The target was small ribosomal subunit protein uS19 from Koribacter versatilis.

Target sequence: MRSQKKGPFIDTHVLAKIEDMNNRNEKKVVRTWSRRSTIIPEMVGHTLAVHNGKKFIPVYVTENMVGHKLGEFSFTRQFKGHSVKAATETAAKPAR

Starting minibinder sequence: GIYRVRYKEVFEIFREEAVETATITFKNGKTREAVLIYDPENDALDPYDLEKLIQEGVVLEPIEFKYKDVKSIEFEYKGFIYEIKFKEEQ

The predicted pose of the binder on its target:
Amino acid sequence: MRSQKKGPFIDTHVLAKIEDMNNRNEKKVVRTWSRRSTIIPEMVGHTLAVHNGKKFIPVYVTENMVGHKLGEFSFTRQFKGHSVKAATETAAKPAR
Amino acid sequence: GIYRVRYKEVFEIFREEAVETATITFKNGKTREAVLIYDPENDALDPYDLEKLIQEGVVLEPIEFKYKDVKSIEFEYKGFIYEIKFKEEQ
């Protein structure tokens, strides 16, 4: 039995979603507050929206990011972007 | 069949998860693909350019657009295609 403190930390909610998407061969965006989670190879090619203390910032995981923490790529910014707010009509139809 | 949905129902989707791909169609006929991410501070959806995100790994700036220039934003969620249209403002 060895120290779990020294192993890579990854939030179980993040890990579970990544594993599910990889098993289904799907690319979905995972939202998370877990800036402490270590980027693992299974995340490569996925987009994670990582909270920076104010909003979620999309991070597309590449191989050179493996081993780093998610929070290292979720930078703080002051820039305001355009937002989708008062849509006048919202509709849905079957995709097929 | 087209089903009308309330604006709040669309936002509930994004409060639980981000949609991986949305298509912004501009009135001039051009399109851009974006990831839509909910901004809880402003209760709004921020579109991030998908091609730039894949190329650069991180996109800090949402796509800039004027509502009057956008014909629609479409995304697929759980078997349905949702369409968002903007009301023009003076």

All structures and outcomes here came from computation, and none was measured in an experiment.

## Round 1: E64L

We begin in a binder loop with E64L, where computed binding probably went down. Glu64 had rested against the target's His82, whereas the leucine lay against the target's Phe79. Leucine is a natural partner for an aromatic ring, but the binder's Arg15 also lost a hydrogen bond to the target's Arg31, which may have outweighed any benefit. The starting design remained the parent, the best design so far.

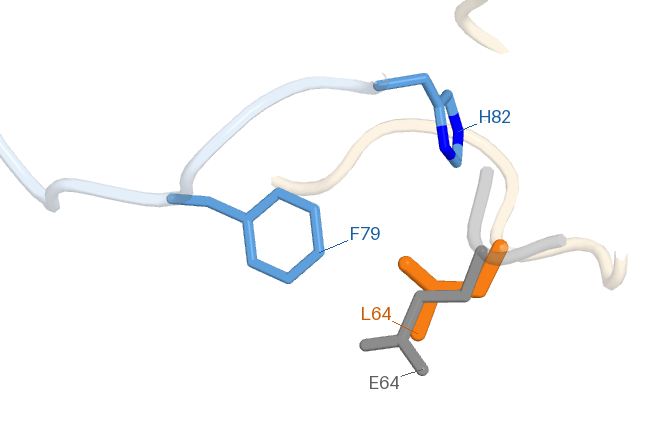
E64L beside Phe79 and His82, with the old side chain gray, the new one orange and target residues blue. Each close-up shows one of several predicted models, with close polar atoms joined by dashes; a bond that most other predictions lack is treated as absent in the text.

## Round 2: G57L

The loop change G57L sent computed binding far down and was dropped. Gly57 had made a backbone hydrogen bond with the target's Tyr60; with leucine, the binder could not be placed reliably. Glycine fits tight spaces and adopts backbone angles that other residues resist, and either property may have mattered here.

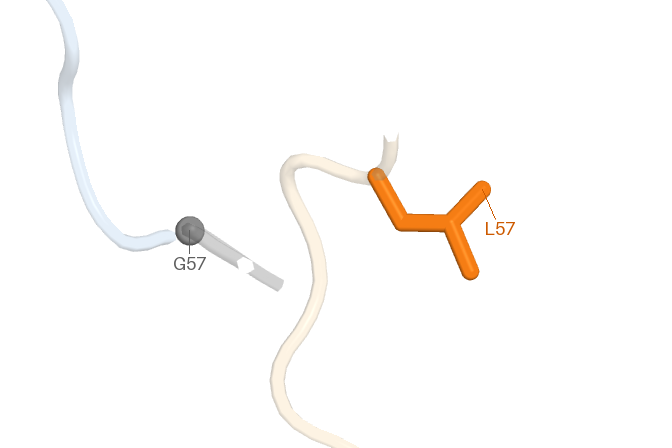
G57L, with the old binder overlaid on the new pose and no target residue near enough to draw.

## Round 3: L45A, E83I, K87H

Computed binding held steady with L45A in strand 3, E83I in strand 5 and K87H in the following loop. Ala45 kept the backbone hydrogen bond to the target's Val84 but lost leucine's packing there. Ile83 kept its backbone bond to the target's Ala91 and added contact with Lys93. His87 hydrogen-bonded to the target's Thr88, which lysine had only grazed. Gains and losses may have cancelled, and the parent stayed.

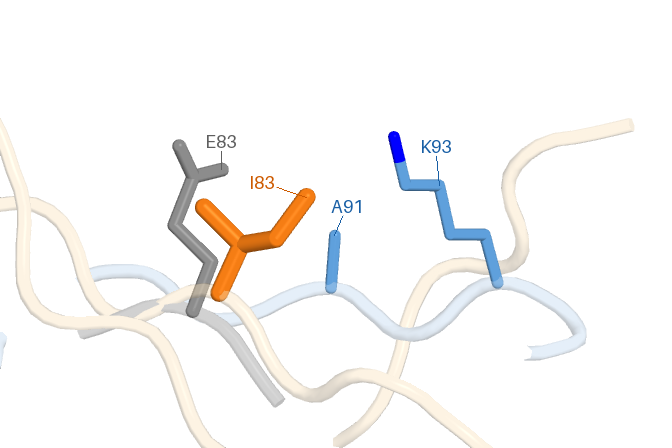
E83I with the target's Ala91 and Lys93.

## Round 4: F65L

F65L, in a loop, left computed binding about the same and was not kept. Phe65 had lain against the target's His82, while leucine met Ser83 and Val84 further along that chain. The binder's Asp39 picked up contact with His82, so the aromatic ring seemed replaceable.

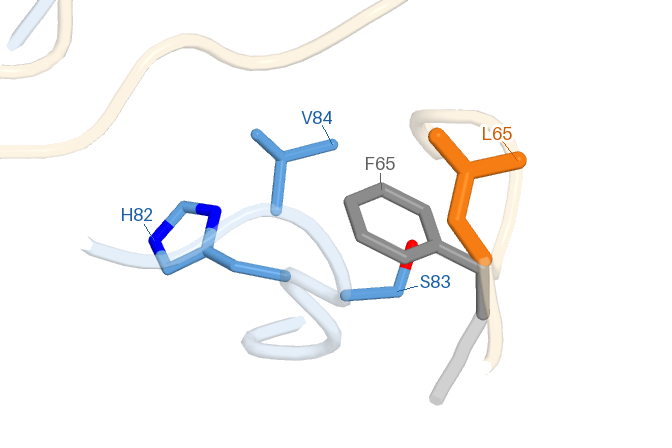
F65L with the target's His82, Ser83 and Val84.

## Round 5: A44G, I54K

With A44G in strand 3 and I54K in helix 2, computed binding went up, and both changes entered the parent. Losing the methyl group at position 44 loosened contact with the target's Ser83. Lys54 lay against the target's Tyr60, as isoleucine had. Lysine can offer a ring its carbon chain while leaving its charge in water, which may have suited this spot, but this round alone could not divide the credit.

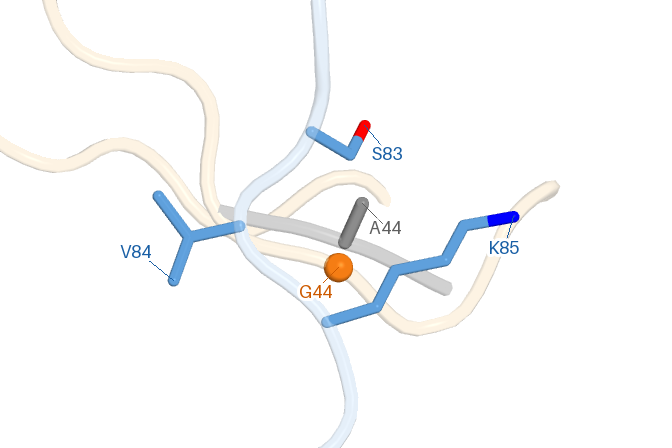
A44G with the target's Ser83, Val84 and Lys85.

## Round 6: D39L

D39L, in strand 2, brought computed binding down sharply and was discarded. In the parent, Asp39 formed a salt bridge with the target's Lys55. Leucine is similar in size but cannot pair with a charge, a plausible reason for the loss, although the variant gave no trustworthy complex to inspect.

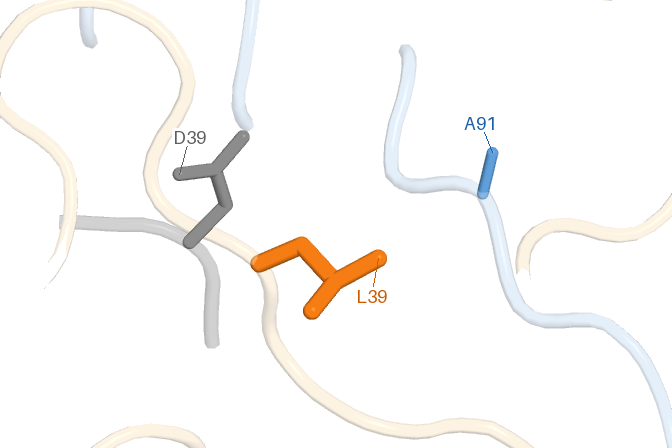
D39L with the target's Ala91, the old binder overlaid on the new pose.

## Round 7: L60Y, E64L, Y67F

The loop changes L60Y, E64L and Y67F lowered computed binding, so the parent stood. Tyr60 of the binder retained contact with the target's Phe75, reached Ile57 and hydrogen-bonded to the backbone of Phe73. Leu64 added the target's Val84 to its His82 contact. Phe67, lacking a hydroxyl, gave up hydrogen bonds to the target backbone at Ser83 and Lys85. The pose shifted, and the binder's Tyr3 and Val5 lost their backbone pairing with the target, perhaps costing more than the new contacts repaid.

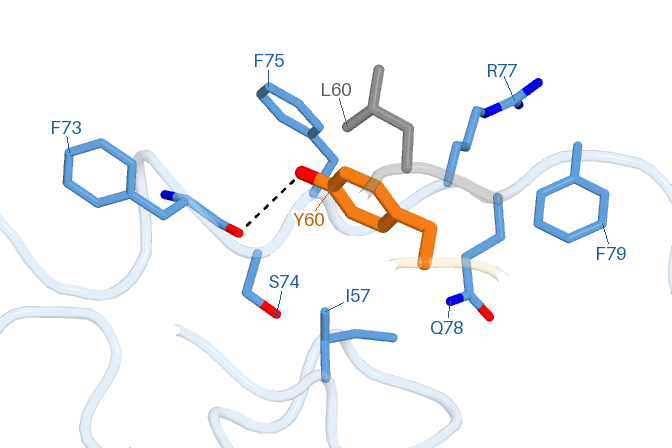
L60Y among target residues including Ile57, Phe73, Phe75 and Phe79.

## Round 8: Y38W, F80T, Y82I

Y38W in strand 2, with F80T and Y82I in strand 5, made little difference to computed binding, and none was retained. The smaller residues at 80 and 82 largely withdrew from the target's Ala92 to Pro94 stretch. Meanwhile the larger Trp38 settled against the target's Phe56, and the binder's Tyr3 against the target's Ala92 and Pro94, possibly making up the loss.

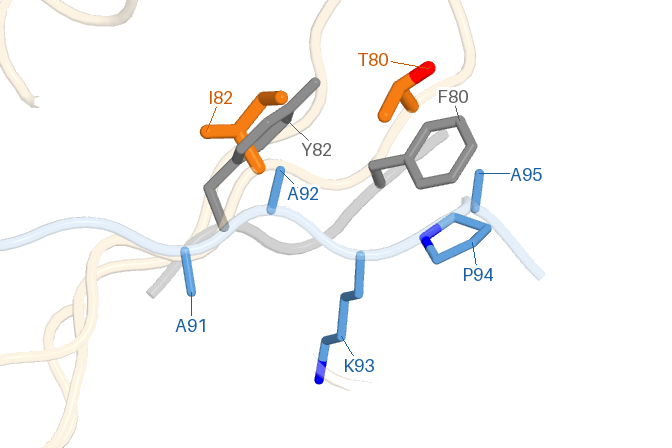
F80T and Y82I with the target's Ala91 through Ala95.

## Round 9: R15P, F80K, E83I

Computed binding fell a long way with R15P in helix 1 and F80K and E83I in strand 5, and the set was rejected. No dependable pose emerged. Arg15 had hydrogen-bonded with the target's Arg31, Phe80 had covered target residues Ala92 to Pro94, and Glu83 had paired with the target's Ala91. Earlier combinations had tolerated E83I and the loss of Phe80's ring, so suspicion fell on the helix-disrupting proline or the new charge at 80.

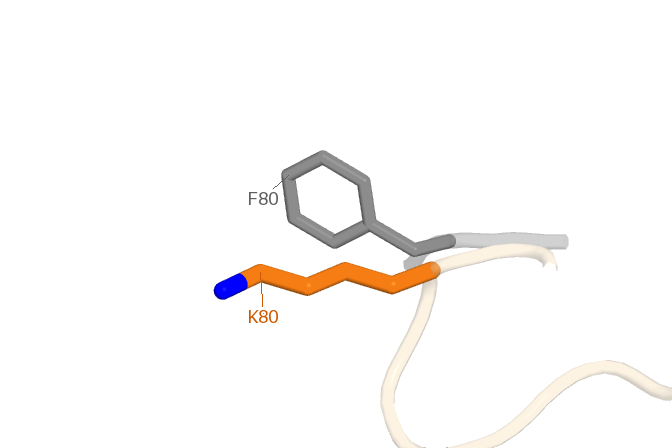
F80K, with the old binder superimposed on the new pose and no target residue within drawing range.

## Round 10: V5Y, Y67F, I81P

Next came V5Y and Y67F in loops and I81P in strand 5, and computed binding went far down. The binder had no convincing placement, and the parent was kept. Val5 and Ile81 had paired backbone to backbone with the target's Thr90 and Lys93. Proline lacks the amide hydrogen used in such pairing, tyrosine might have crowded position 5, and Phe67 could not make Tyr67's side-chain hydrogen bonds. Any of these could have contributed.

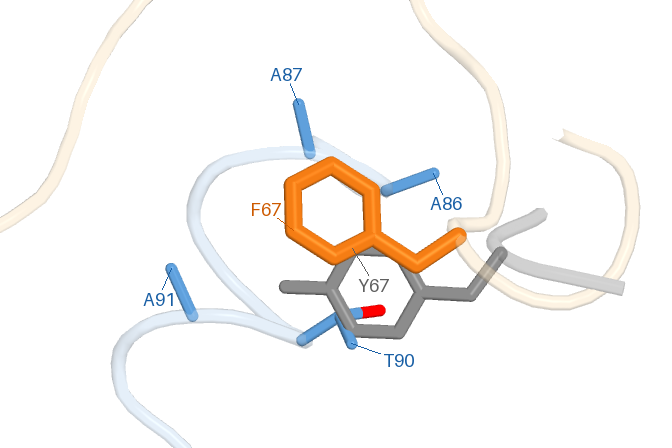
Y67F with the target's Ala86, Ala87, Thr90 and Ala91, the old binder overlaid on the new pose.

## Round 11: R6F, K85N

R6F in the opening loop and K85N in strand 5 probably took computed binding down, and neither was adopted. Phe6 spread over the target's Thr90 to Ala92, a stretch arginine had scarcely reached, but the binder's Tyr3 and Val5 lost their backbone bonds there. Asn85 kept the backbone bond to the target's Glu89 and lost the one to Thr88. Extra packing seemed a poor trade for backbone pairing.

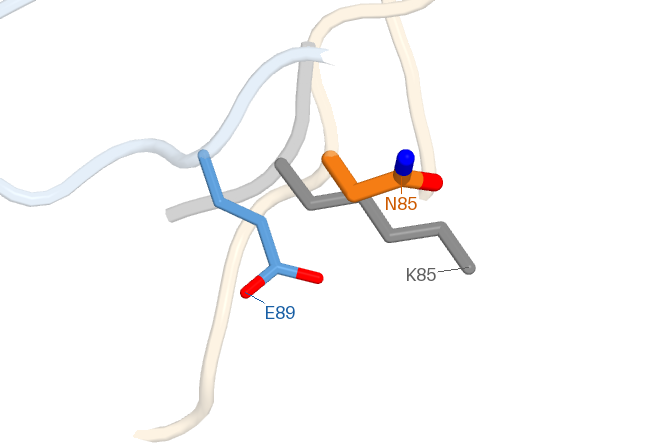
K85N with the target's Glu89.

## Round 12: V58T

Computed binding went down with the loop change V58T, which was set aside. Val58 had nestled among the target's Val59, Phe73 and Phe75. Threonine, similar in shape but polar, hydrogen-bonded to the target backbone at Pro58 and Phe73 while losing the packing against Phe73. The binder's Leu45 also lost its backbone bond to the target's Val84. The patch around position 58 apparently preferred a hydrophobic partner, even when a hydroxyl found bonds to make.

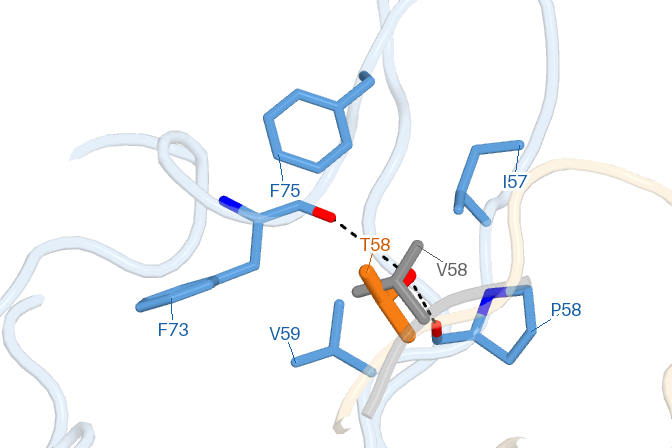
V58T with the target's Ile57, Pro58, Val59, Phe73 and Phe75.

## Round 13: A18S, Y48H, F86L

Together, A18S and F86L in loops and Y48H in strand 3 drove computed binding steeply down, leaving the parent in place. The original residues had touched the target at Val29, at Val84 and Ala87, and at Pro58, respectively. Each replacement was smaller or more polar and may have thinned the hydrophobic contact, but without a reliable structure the cause stayed open.

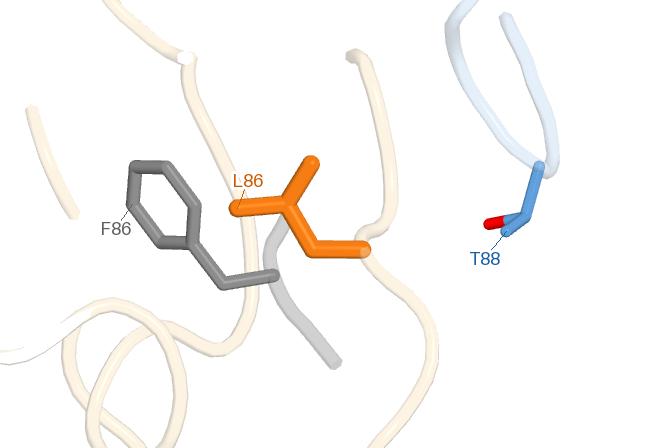
F86L with the target's Thr88, the old binder superimposed on the new pose.

## Round 14: F11H, Y82M, K87Q

F11H in helix 1, Y82M in strand 5 and K87Q in the last loop produced a large drop in computed binding and were abandoned. Phe11 had leaned on the target's Val84 and Lys85, Tyr82 on its Ala92, and Lys87 on its Thr88. The new pose was too uncertain to read. Positions 82 and 87 had accepted other replacements, making a polar histidine beside the target's Val84 a reasonable but unproven suspect.

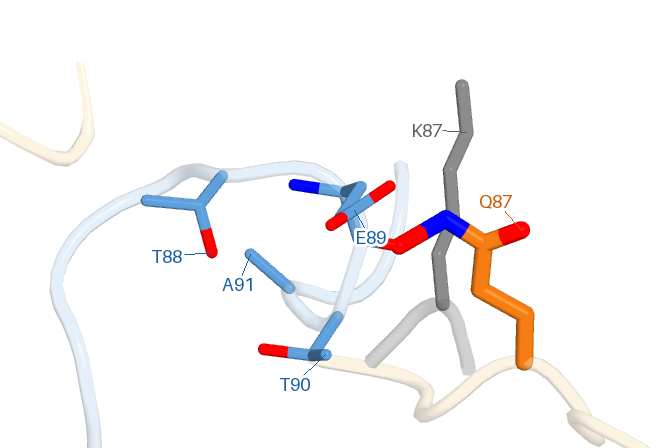
K87Q with the target's Thr88 through Ala91.

## Round 15: E17M, D43N, V58I

E17M in helix 1, D43N in strand 3 and the loop change V58I raised computed binding, and all were carried forward. Positions 17 and 43 stayed at the fringe, near the target's Arg31 and Lys85. Ile58 brought a larger hydrophobic group to the target's Val59 and Phe75, though contact with Phe73 lapsed. Elsewhere, the binder's Val10, Phe11 and Phe14 gained contact with the target's Ala86. Better packing may have helped, but no single change could claim the gain.

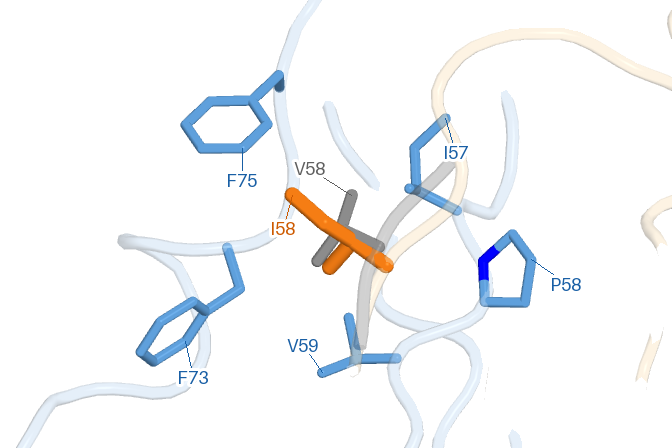
V58I with the target's Ile57, Pro58, Val59, Phe73 and Phe75.

## Round 16: V5Y, G57I, K85E

With V5Y and G57I in loops and K85E in strand 5, computed binding plunged, and nothing was kept. The old residues had made backbone hydrogen bonds with the target's Thr90, Tyr60 and Glu89, respectively, and the variant found no credible pose. Losing Gly57 may have sufficed, as in round 2, though bulk at 5 or repulsion between Glu85 and the target's Glu89 could also have hurt.

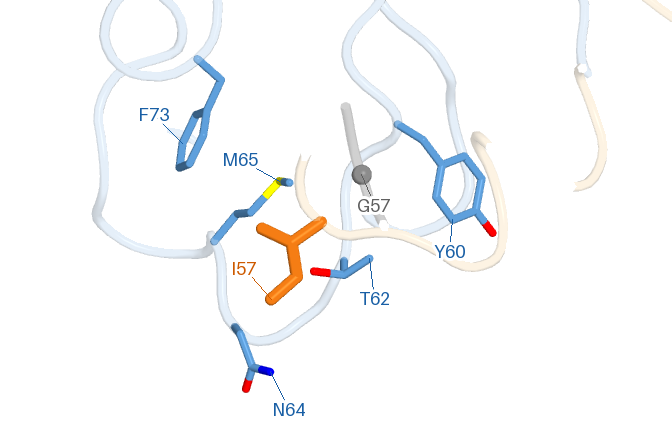
G57I with the target's Tyr60, Thr62, Asn64, Met65 and Phe73.

## Round 17: T21I

T21I, in strand 1, moved computed binding up and joined the parent. Threonine had only brushed the target's Val29, whereas isoleucine packed against it. Both are branched residues that suit strands, so the added hydrophobic reach was the likely benefit. The gain came even though the binder's Asp39 lost its salt bridge to the target's Lys55, suggesting that this bridge alone did not explain round 6.

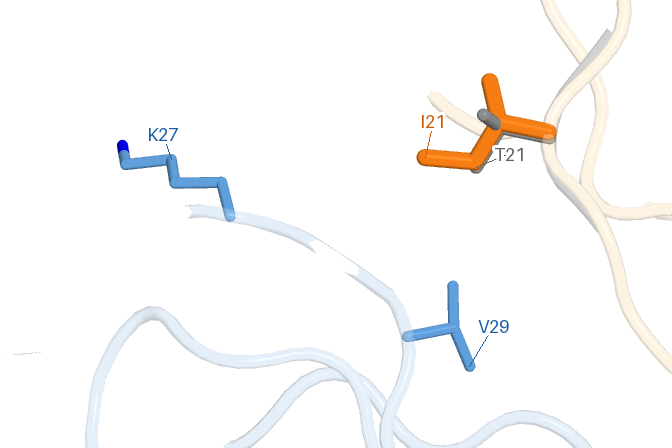
T21I with the target's Lys27 and Val29.

## Round 18: K54I

K54I restored the original residue in helix 2, and computed binding went down, so lysine stayed. Both side chains met the target's Tyr60, leaving the difference unexplained locally, although the binder's loop at 60 to 62 lost contacts with the target's Phe79 and Gly81. This reversal isolated a benefit of Lys54 and suggested that it had contributed in round 5.

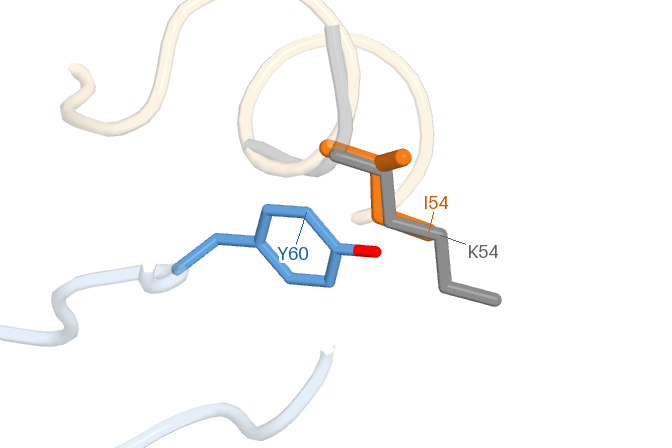
K54I with the target's Tyr60.

## What the predictions favored

The best design came from round 17 and carried E17M, T21I, D43N, A44G, I54K and V58I. Its computed binding was far above that of the start, with moderate confidence in the modelled interface.

Final sequence: GIYRVRYKEVFEIFREMAVEIATITFKNGKTREAVLIYDPENNGLDPYDLEKLKQEGIVLEPIEFKYKDVKSIEFEYKGFIYEIKFKEEQ

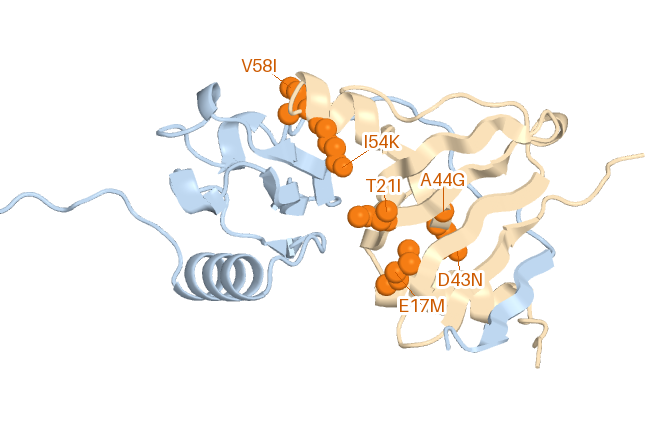
The final complex, with the target pale blue, the binder pale orange and side chains that differ from the start as orange spheres.

The predictions favored a binder that paired backbone to backbone with the target's Glu89 to Ala95 stretch, through binder positions 3, 5, 79, 81, 83 and 85. Further backbone bonds joined Leu45 to the target's Val84 and Gly57 to the target's Tyr60, with glycine preferred over both bulky replacements tried.

Among side chains, they favored hydrophobic residues facing hydrophobic patches: isoleucine at 21 against the target's Val29, and valine or isoleucine at 58 against its Phe73 and Phe75. Elsewhere they favored charged residues, with lysine over isoleucine at 54 and aspartate over leucine at 39. The best design also retained Asp46, salt-bridged to the target's Lys55, and Tyr67, hydrogen-bonded to its His82 and Ser83.

They argued against bulk at 57, a polar group at 58 and, less certainly because the changes came in groups, proline in helix 1 or strand 5 and any new packing gained at the expense of backbone pairing.